# An antibody Fv against Variovorax glutathione peroxidase

Target, glutathione peroxidase from Variovorax: MTEETTRPPLPDHLSTDARSPHHVAAVFEFPIGIRFNGKERLDVEEYCISEGWIKVPAGKAVDRKGYPLLLKLKGTVEAYYR

Starting Fv, numbered sequentially along each chain (H: heavy, L: light; target residues take no prefix): VH: QVQLQESGPGLVKPSETLSLTCTVSGFSSDDYQIHWVRQAPGKGLEWLGVIYHDESTTYNTPFTSRLTISVDTSKNQFSLKLSSVTAADTAVYYCARSGYSQFAHWGQGTLVTVSS VL: EIVLTQSPDFQSVTPKEKVTITCRASQSVGNRLHWYQQKPDQSPKLLIKHAADLQSGIPSRFSGSGSGTDFTLTINSLEAEDAATYYCQQGRTGTRTFGQGTKLEIK

Backbone model:
């Protein structure tokens, strides 16, 4: 790669799921951190800052296609590059 | 353009401390998450730990009592120290930079042999 | 701890054939499952990130699929330079885990 990689701004709404319209592949080239209610979370699959929620896996539960079942937790969300 | 290079002694005596340095270039010191991974000869990859840009660390459970990862941000140098080594710690040691959770950039690795 | 189990441990394959390697996680890892190729005396090289995203510079004959606990790396029309050991790696938690590896040999 001959060009420098620039960190894009983290979006208000972001999903790790490539099927989601909120998936922005470029941000995942960098280490992303999420704080939820002031505490760092390492298990966040989707967030929305303006709506104030995160989605996290529901333990080991998966659907029939193997995708994790997610719980939505409401609170204050901060996203940043670590 | 990100480059990582491990350096340190190739031979360490049992019970002593293994000490390695990872020198990094091609990104800002504020934009790093450096992991250490090792591979015993003929074996698979074993994750050791990570240091984040706020200098907090997380270590793989078997290593929590022996492992120290640190950074000197003025030199873009990351250090690994593993105390009380035995022959089981003989391995190629890699440093790697993480994206979200993947390792796109690896050093070339350095072999450390633990032997009398 | 999340354990990753790869299948097979090794496979001897003929060039031009399709090769499938699987990785099963003991717990869901979402799409945070990544694949690496390692040739003798070399560092691992990232092939596939986030289950299915091809890393820049990797030939399109490599592809990945799966989510949650069951993942597949596919090499479509194997080439001789693909002889290597392949690893999956999870990044869902604050720790990282690698599978035990799958060695591919070329007949």
């Amino acid at each position: 790669m001959t060009e420098e990689t620039t960190r894009p701004p983290l979006p208000d709404h972001l999903s790790t799921d490539a099927r989601s319209p909120h998936h922005v592949a470029a941000v995942f080239e960098f280490p992303i951190g999420i704080r939820f209610n002031g505490k760092e979370r390492l298990d966040v699959e989707e967030y929305c800052i303006s709506e104030g929620w995160i989605k996290v896996p529901a333990g080991k539960a998966v659907d029939r296609k193997g995708y994790p079942l997610l719980l939505k937790l409401k609170g204050t969300v901060e996203a940043y590059y670590r | 353009q990100v480059q990582l290079q491990e350096s340190g002694p190739g031979l360490v005596k049992p019970s002593e401390t293994l000490s390695l340095t990872c020198t990094v270039s091609g990104f800002s010191s504020d934009d790093y998450q450096i992991h250490w991974v090792r591979q015993a000869p003929g074996k698979g990859l074993e994750w050791l730990g990570v240091i984040y840009h706020d200098e907090s660390t997380t270590y793989n459970t078997p290593f929590t009592s022996r492992l120290t990862i640190s950074v000197d941000t003025s030199k873009n140098q990351f250090s690994l120290k593993l105390s009380s080594v035995t022959a089981a710690d003989t391995a190629v040691y890699y440093c790697a930079r993480s994206g979200y959770s993947q390792f796109a950039h690896w050093g070339q690795g350095t072999l450390v042999t633990v032997s009398s | 701890e999340i354990v990753l189990t790869q299948s097979p441990d090794f496979q001897s394959v003929t060039p031009k054939e399709k090769v499938t390697i699987t990785c099963r996680a003991s717990q869901s890892v979402g799409n945070r499952l990544h694949w690496y190729q390692q040739k003798p005396d070399q560092s691992p090289k990232l092939l596939i990130k986030h289950a299915a995203d091809l890393q820049s510079g990797i030939p399109s004959r490599f592809s990945g699929s799966g989510s949650g606990t069951d993942f597949t790396l596919t090499i479509n029309s194997l080439e001789a330079e693909d002889a290597a050991t392949y690893y999956c790696q999870q990044g869902r938690t604050g720790t990282r885990t690698f599978g035990q590896g799958t060695k591919l040999e070329i007949k």

All structures and effects on binding below were computed, so they are plausible estimates rather than measurements.

## Polar contacts of the heavy chain

Step 1 made H:D31→Y in CDR-H1, where the aspartate lay against target R7 and formed a salt bridge with it. The mutation tended to worsen predicted binding. The variant could not be placed reliably on the target, perhaps because tyrosine offered the arginine no opposite charge.

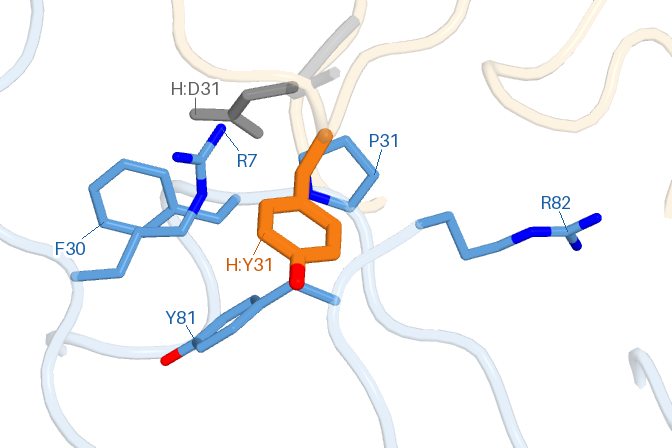
H:D31→Y, with the old side chain in gray, the new one in orange, and target R7, F30, P31, Y81 and R82 in blue. In every panel, a dashed line is a polar contact in that particular model; the text goes by what most predictions agree on, which may be fewer bonds.

Step 2 made H:Q102→L in CDR-H3, replacing a glutamine that hydrogen-bonded to the backbone of F28. Carrying it, the binder was expected to attach less firmly. No dependable binding mode emerged. A leucine side chain cannot form hydrogen bonds, which was the likely cost.

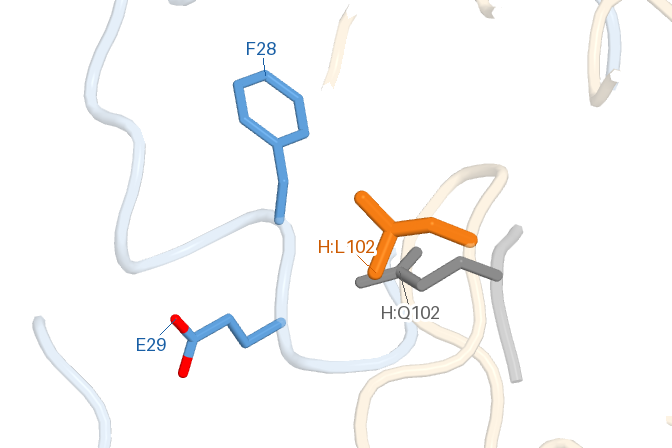
H:Q102→L beside target F28 and E29.

## The CDR1 and CDR3 loops

Step 3 combined H:Q33→N + L:S28→L. The glutamine rested on P31, while the serine only grazed V62 and P68. This variant was predicted to bind far better and became the incumbent, the design on which further mutations were made. H:N33 kept the P31 contact with a shorter amide, and L:L28 leaned against K60. The leucine's added nonpolar surface may have helped, but neither mutation was tested alone.

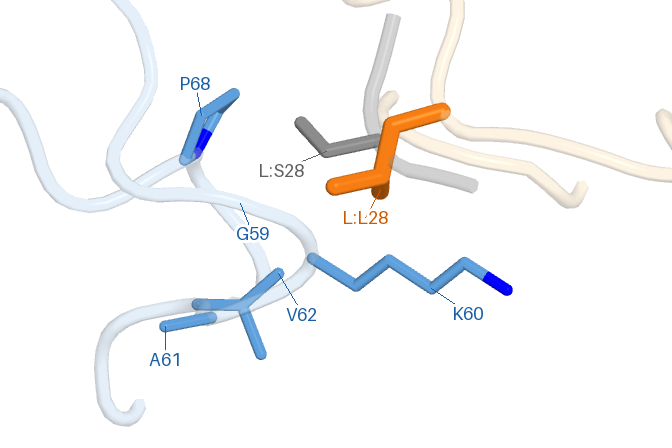
L:S28→L with target G59, K60, A61, V62 and P68.

Step 4 made H:S98→T at a CDR-H3 serine in faint contact with E29 and P31. Relative to the incumbent, modelled binding was far worse. The complex was too uncertain to interpret, though threonine's extra methyl group may have crowded the loop or altered its shape.

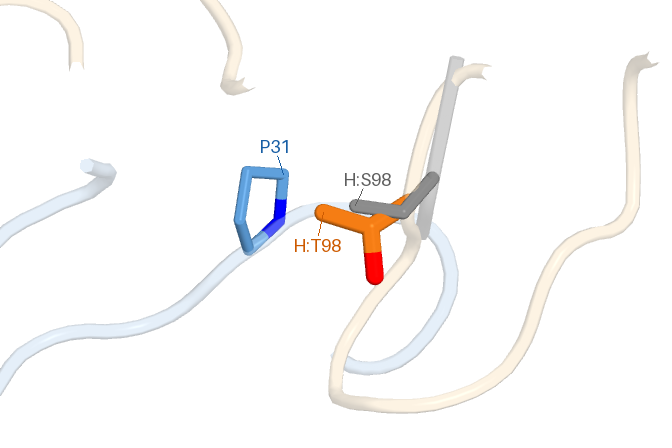
H:S98→T near target P31.

Step 5 made L:G94→A in CDR-L3, where the glycine brushed L42. With alanine present, the binder's computed hold loosened. The new residue brushed L42 just as lightly, so the contacts did not explain the loss.

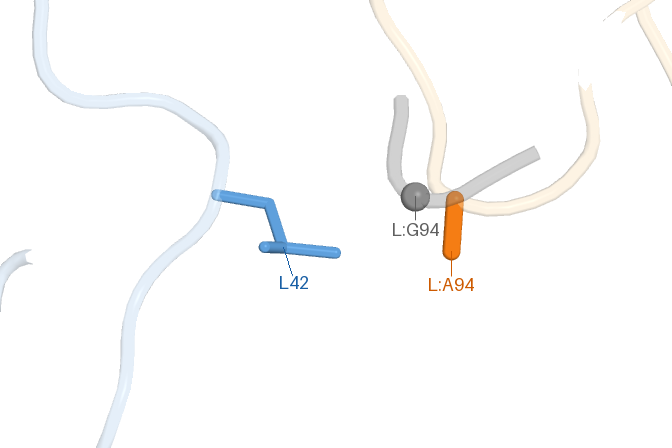
L:G94→A next to target L42.

## CDR-H1 and CDR-L1

Step 6 paired H:Y32→E + L:R32→Y. The tyrosine had no lasting target contact, and in this incumbent the arginine only skimmed L42. The pair worsened predicted binding greatly, and no reliable placement was found. Both mutations made the binder more negative, which may have been unfavorable near E29 and E45, but their effects could not be separated.

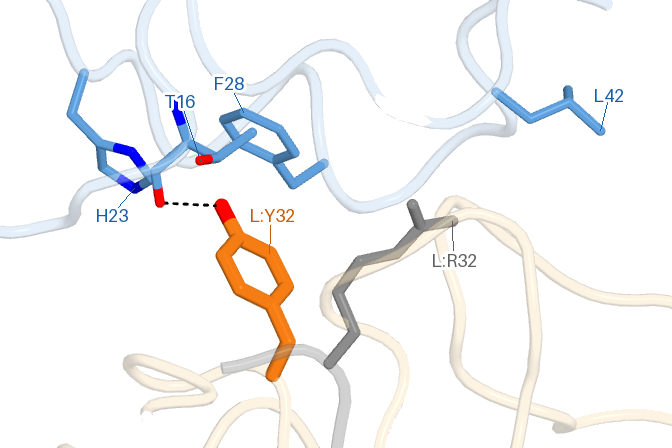
L:R32→Y with target T16, H23, F28 and L42.

Step 7 made H:D30→G + L:G30→S, at two positions without a steady partner on the target. Carrying both, the binder was expected to attach much more firmly, and it became the incumbent. L:S30 hydrogen-bonded to E45, H:G30 grazed R7, and L:L28 traded K60 for P57 and P68. The new hydroxyl bond and the leucine's fit against proline rings plausibly seated CDR-L1 better, although the heavy-chain mutation may also have contributed.

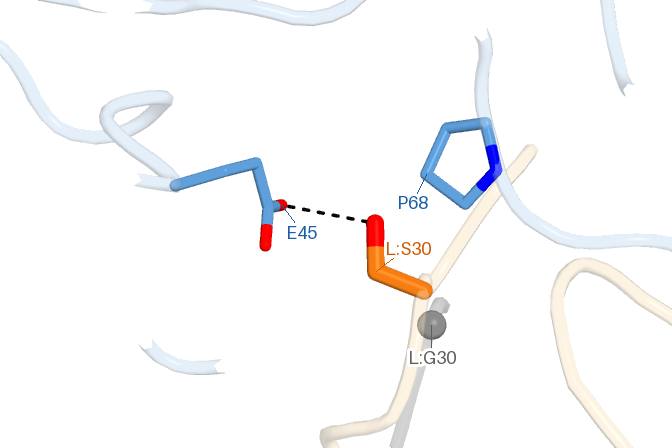
L:G30→S with target E45 and P68.

Step 8 made L:N31→G, replacing an asparagine that hydrogen-bonded to the backbone of T16. The variant bound far worse in the prediction. Glycine made no stable contact, the bond from L:S30 to E45 disappeared, and H:Y52 lost a contact with P31. L:R32 gained bonds to the backbone of L42 and V44, evidently without compensating. The asparagine probably helped position the whole loop.

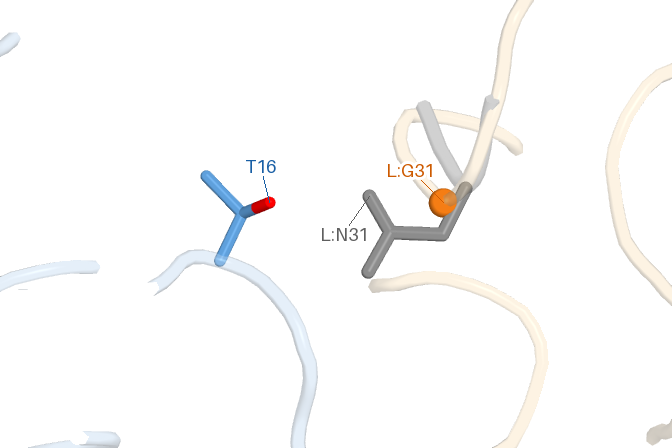
L:N31→G beside target T16.

## CDR-H2 and CDR-H3

Step 9 made H:S56→N at a CDR-H2 serine with no persistent target contact. Predicted binding was about the same as for the incumbent, which was retained. Asparagine found no partner either, suggesting that this position lay outside the working interface.

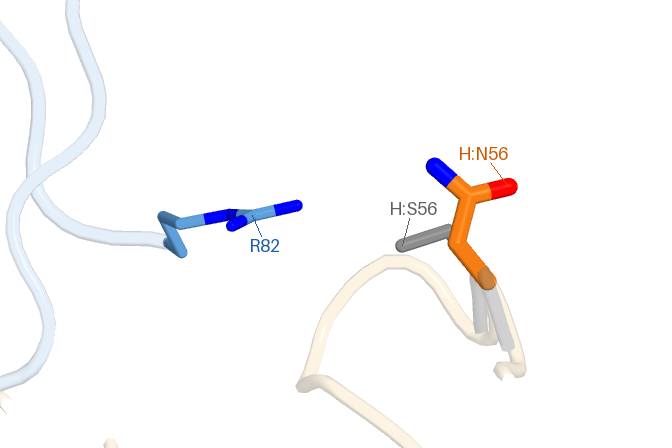
H:S56→N shown with target R82.

Step 10 combined H:G99→Y + H:Q102→Y. The glycine lay lightly along F28, E29, F30 and P31, and the glutamine bonded to the F28 backbone. With both tyrosines present, the modelled hold loosened sharply. The binder took up no trustworthy position. Two large rings may not have fitted where the loop ran so close to the target.

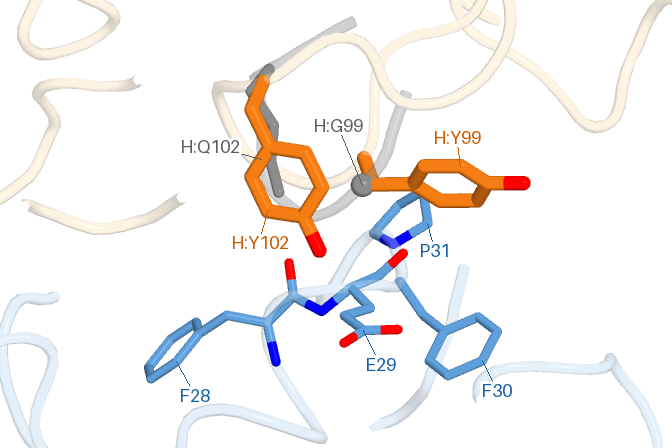
H:G99→Y + H:Q102→Y along target F28, E29, F30 and P31.

Step 11 made H:Y100→V. The tyrosine nestled among T16, F28 and I32, while its backbone hydrogen-bonded to those of F28 and F30. The mutation made computed binding much worse. Valine kept the backbone bonds and the F28 contact but no longer reached T16 or I32. Elsewhere, H:H53 lost its bond and packing with R82, and L:L28 left P68. Backbone pairing apparently was not enough without a large side chain to fill this site.

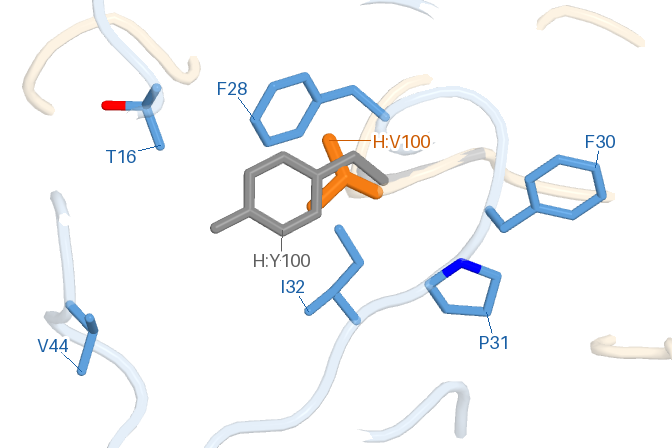
H:Y100→V among target T16, F28, F30, P31, I32 and V44.

## Around target T16

Step 12 paired H:G26→T + L:N31→K. The glycine was in marginal contact with E3 and T5, and the asparagine bonded to the T16 backbone. Carrying the pair, the binder was predicted to attach far less firmly. H:T26 had no steady contact, and L:K31 lay against Y67 instead of bonding to T16. H:Y100 lost T16 and L:S67 lost Y67, although H:R97 gained a salt bridge with E4 and L:R32 bonded to the L42 and V44 backbone. Lysine may have been too long for the asparagine's role, but the threonine could have shared the blame.

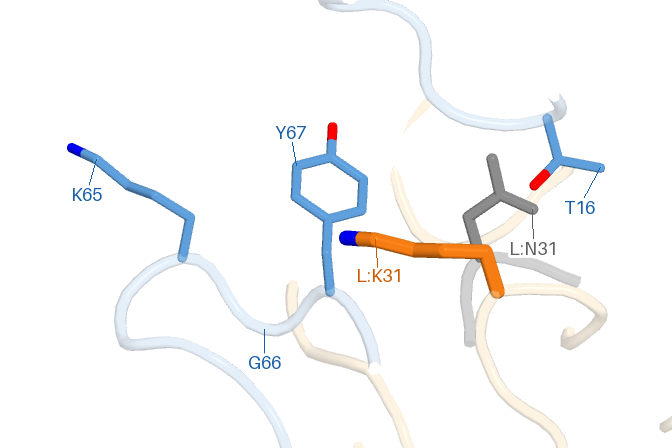
L:N31→K with target T16, K65, G66 and Y67.

Step 13 made H:Y52→E + L:N31→H, replacing a tyrosine that rested on P31 and R82 along with the same T16-bonded asparagine. This variant was expected to bind far worse. H:E52 scarcely reached R82 despite its opposite charge, and L:H31 sat against T16 and D17 without the hydrogen bond. New bonds ran from H:Y100 to the V44 backbone and from L:R32 to the L42 and V44 backbone. The loss of the aromatic packing, the T16 bond or both presumably outweighed them.

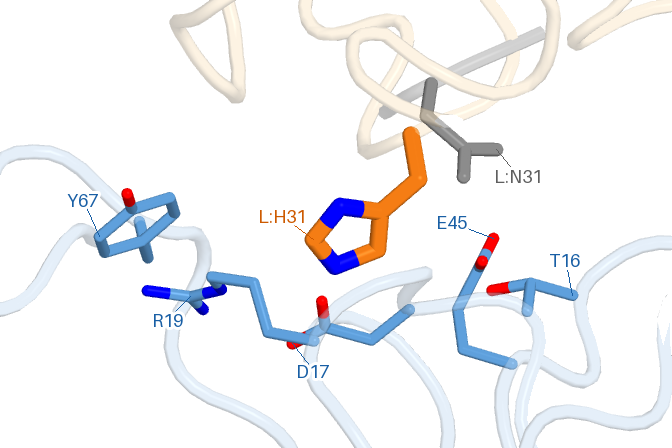
L:N31→H with target T16, D17, R19, E45 and Y67.

Step 14 combined H:Y100→F + L:R32→Y. The tyrosine contacted T16, F28 and I32 and paired with the target backbone, while the arginine formed a salt bridge with E45 in this incumbent. Relative to that design, computed binding was far worse. H:F100 still touched F28 and I32 and bonded to the F30 backbone, but lost T16 and the F28 bond. L:Y32 met T16 in place of E45, and L:L28 came away from P57. The missing salt bridge was a plausible cause, though the hydroxyl of H:Y100 may also have mattered.

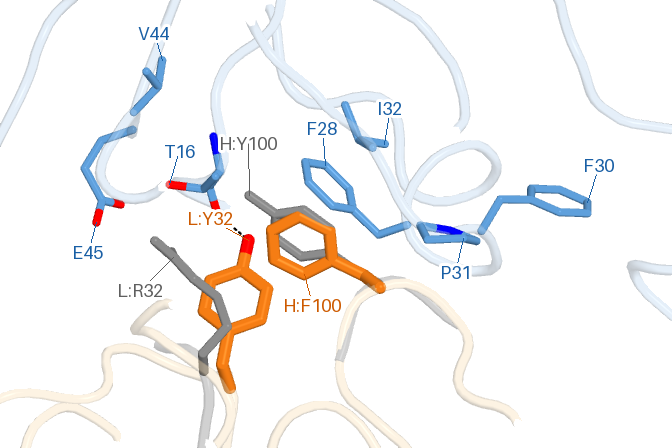
H:Y100→F + L:R32→Y with target residues including T16, F28, F30, I32 and E45.

## CDR-H3 and CDR-L3

Step 15 made H:G99→D at the glycine that skimmed the stretch from F28 to P31. With aspartate present, the predicted hold loosened greatly. No convincing complex formed. Added bulk was a likely problem, possibly compounded by a negative charge near E29.

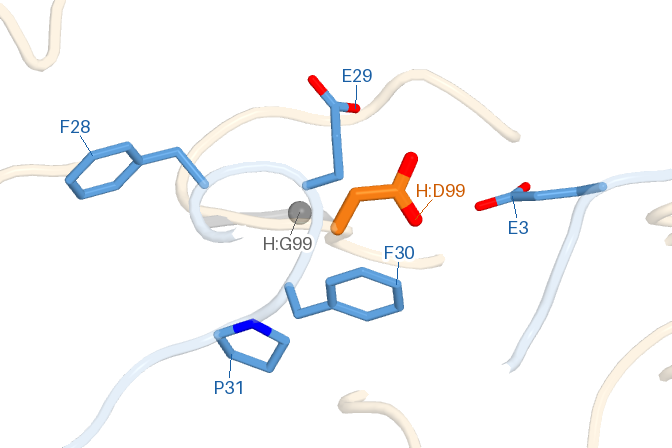
H:G99→D laid onto the earlier design's pose, with target E3, F28, E29, F30 and P31.

Step 16 made H:G99→S at the same glycine alongside F28 to P31. This mutation also worsened modelled binding severely and left the binder's placement uncertain. Since even a small, neutral side chain fared poorly, the position probably needed glycine's minimal size or its backbone freedom.

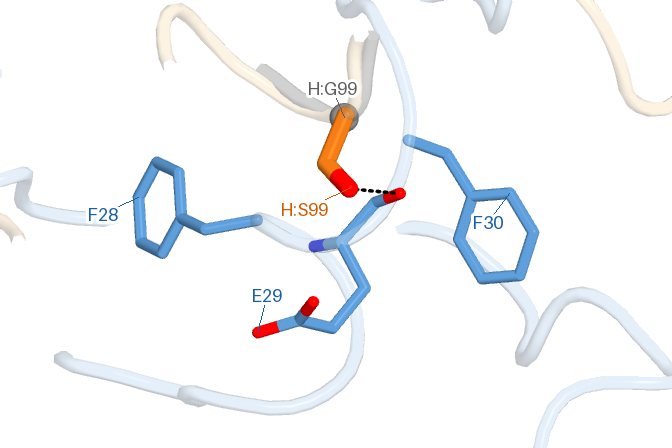
H:G99→S beside target F28, E29 and F30.

Step 17 made L:R92→F in CDR-L3, where the arginine made only glancing contact with L42 and P57. Carrying phenylalanine, the binder was expected to attach more firmly, and it became the incumbent. The ring itself just brushed L42, E45 and P57, but L:T93 now rested on L42 and L:S67 on G66, while H:Y52 lost P31. The benefit may therefore have come indirectly, from the way the light chain settled.

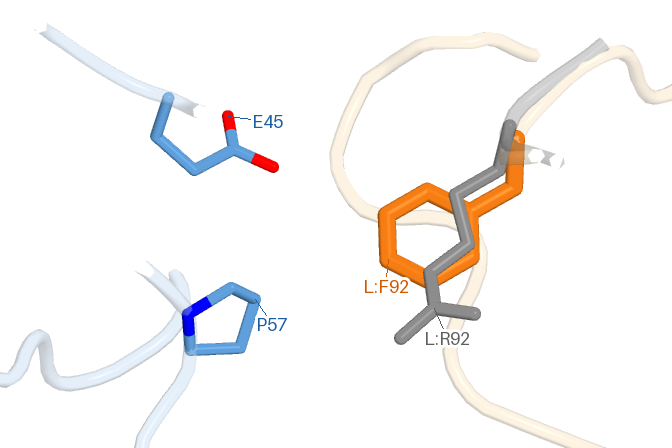
L:R92→F with target E45 and P57.

## The interface as a whole

The best design overall carried H:D30→G + H:Q33→N + L:S28→L + L:G30→S + L:R92→F. It was predicted to bind far better than the start, with a confidently modelled interface.

Its sequence: VH: QVQLQESGPGLVKPSETLSLTCTVSGFSSGDYNIHWVRQAPGKGLEWLGVIYHDESTTYNTPFTSRLTISVDTSKNQFSLKLSSVTAADTAVYYCARSGYSQFAHWGQGTLVTVSS VL: EIVLTQSPDFQSVTPKEKVTITCRASQLVSNRLHWYQQKPDQSPKLLIKHAADLQSGIPSRFSGSGSGTDFTLTINSLEAEDAATYYCQQGFTGTRTFGQGTKLEIK

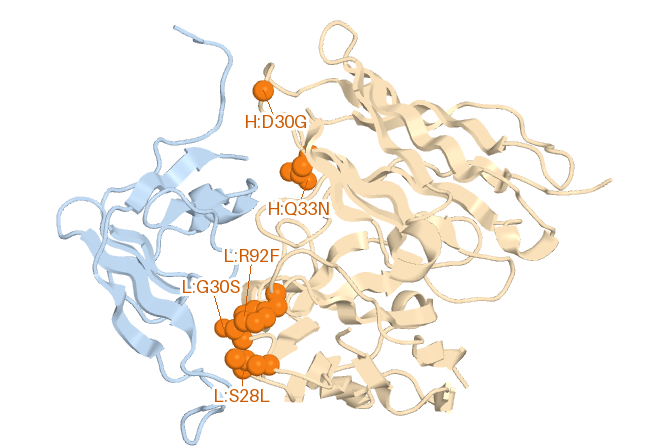
The final complex, with the target in pale blue, the binder in pale orange and the side chains that differ from the start as orange spheres.

The predictions favored a CDR-H3 lying close along target F28 to P31. That meant serine at H:98, glycine at H:99, a tyrosine at H:100 reaching T16, F28 and I32, and a glutamine at H:102 bonding to the F28 backbone. Around this loop, H:D31 paired with R7, H:N33 met P31, H:Y52 and H:H53 held R82, and H:R97 and L:K49 engaged E29.

In CDR-L1, they favored an asparagine at L:31 for the T16 backbone. Paired mutations also pointed, less conclusively, to a nonpolar L:28 against P57 and P68, and to a hydroxyl at L:30 and a positive charge at L:32 for E45. Framework L:S67 and L:G68 bonded to the G66 backbone, and in CDR-L3 phenylalanine was preferred at L:92 and glycine at L:94.

The predictions argued against adding bulk at H:98 or H:99, shrinking H:Y100, and giving up the polar contacts of H:D31, H:Q102 or L:N31. New hydrogen bonds elsewhere did not rescue any variant that had lost the bond to T16.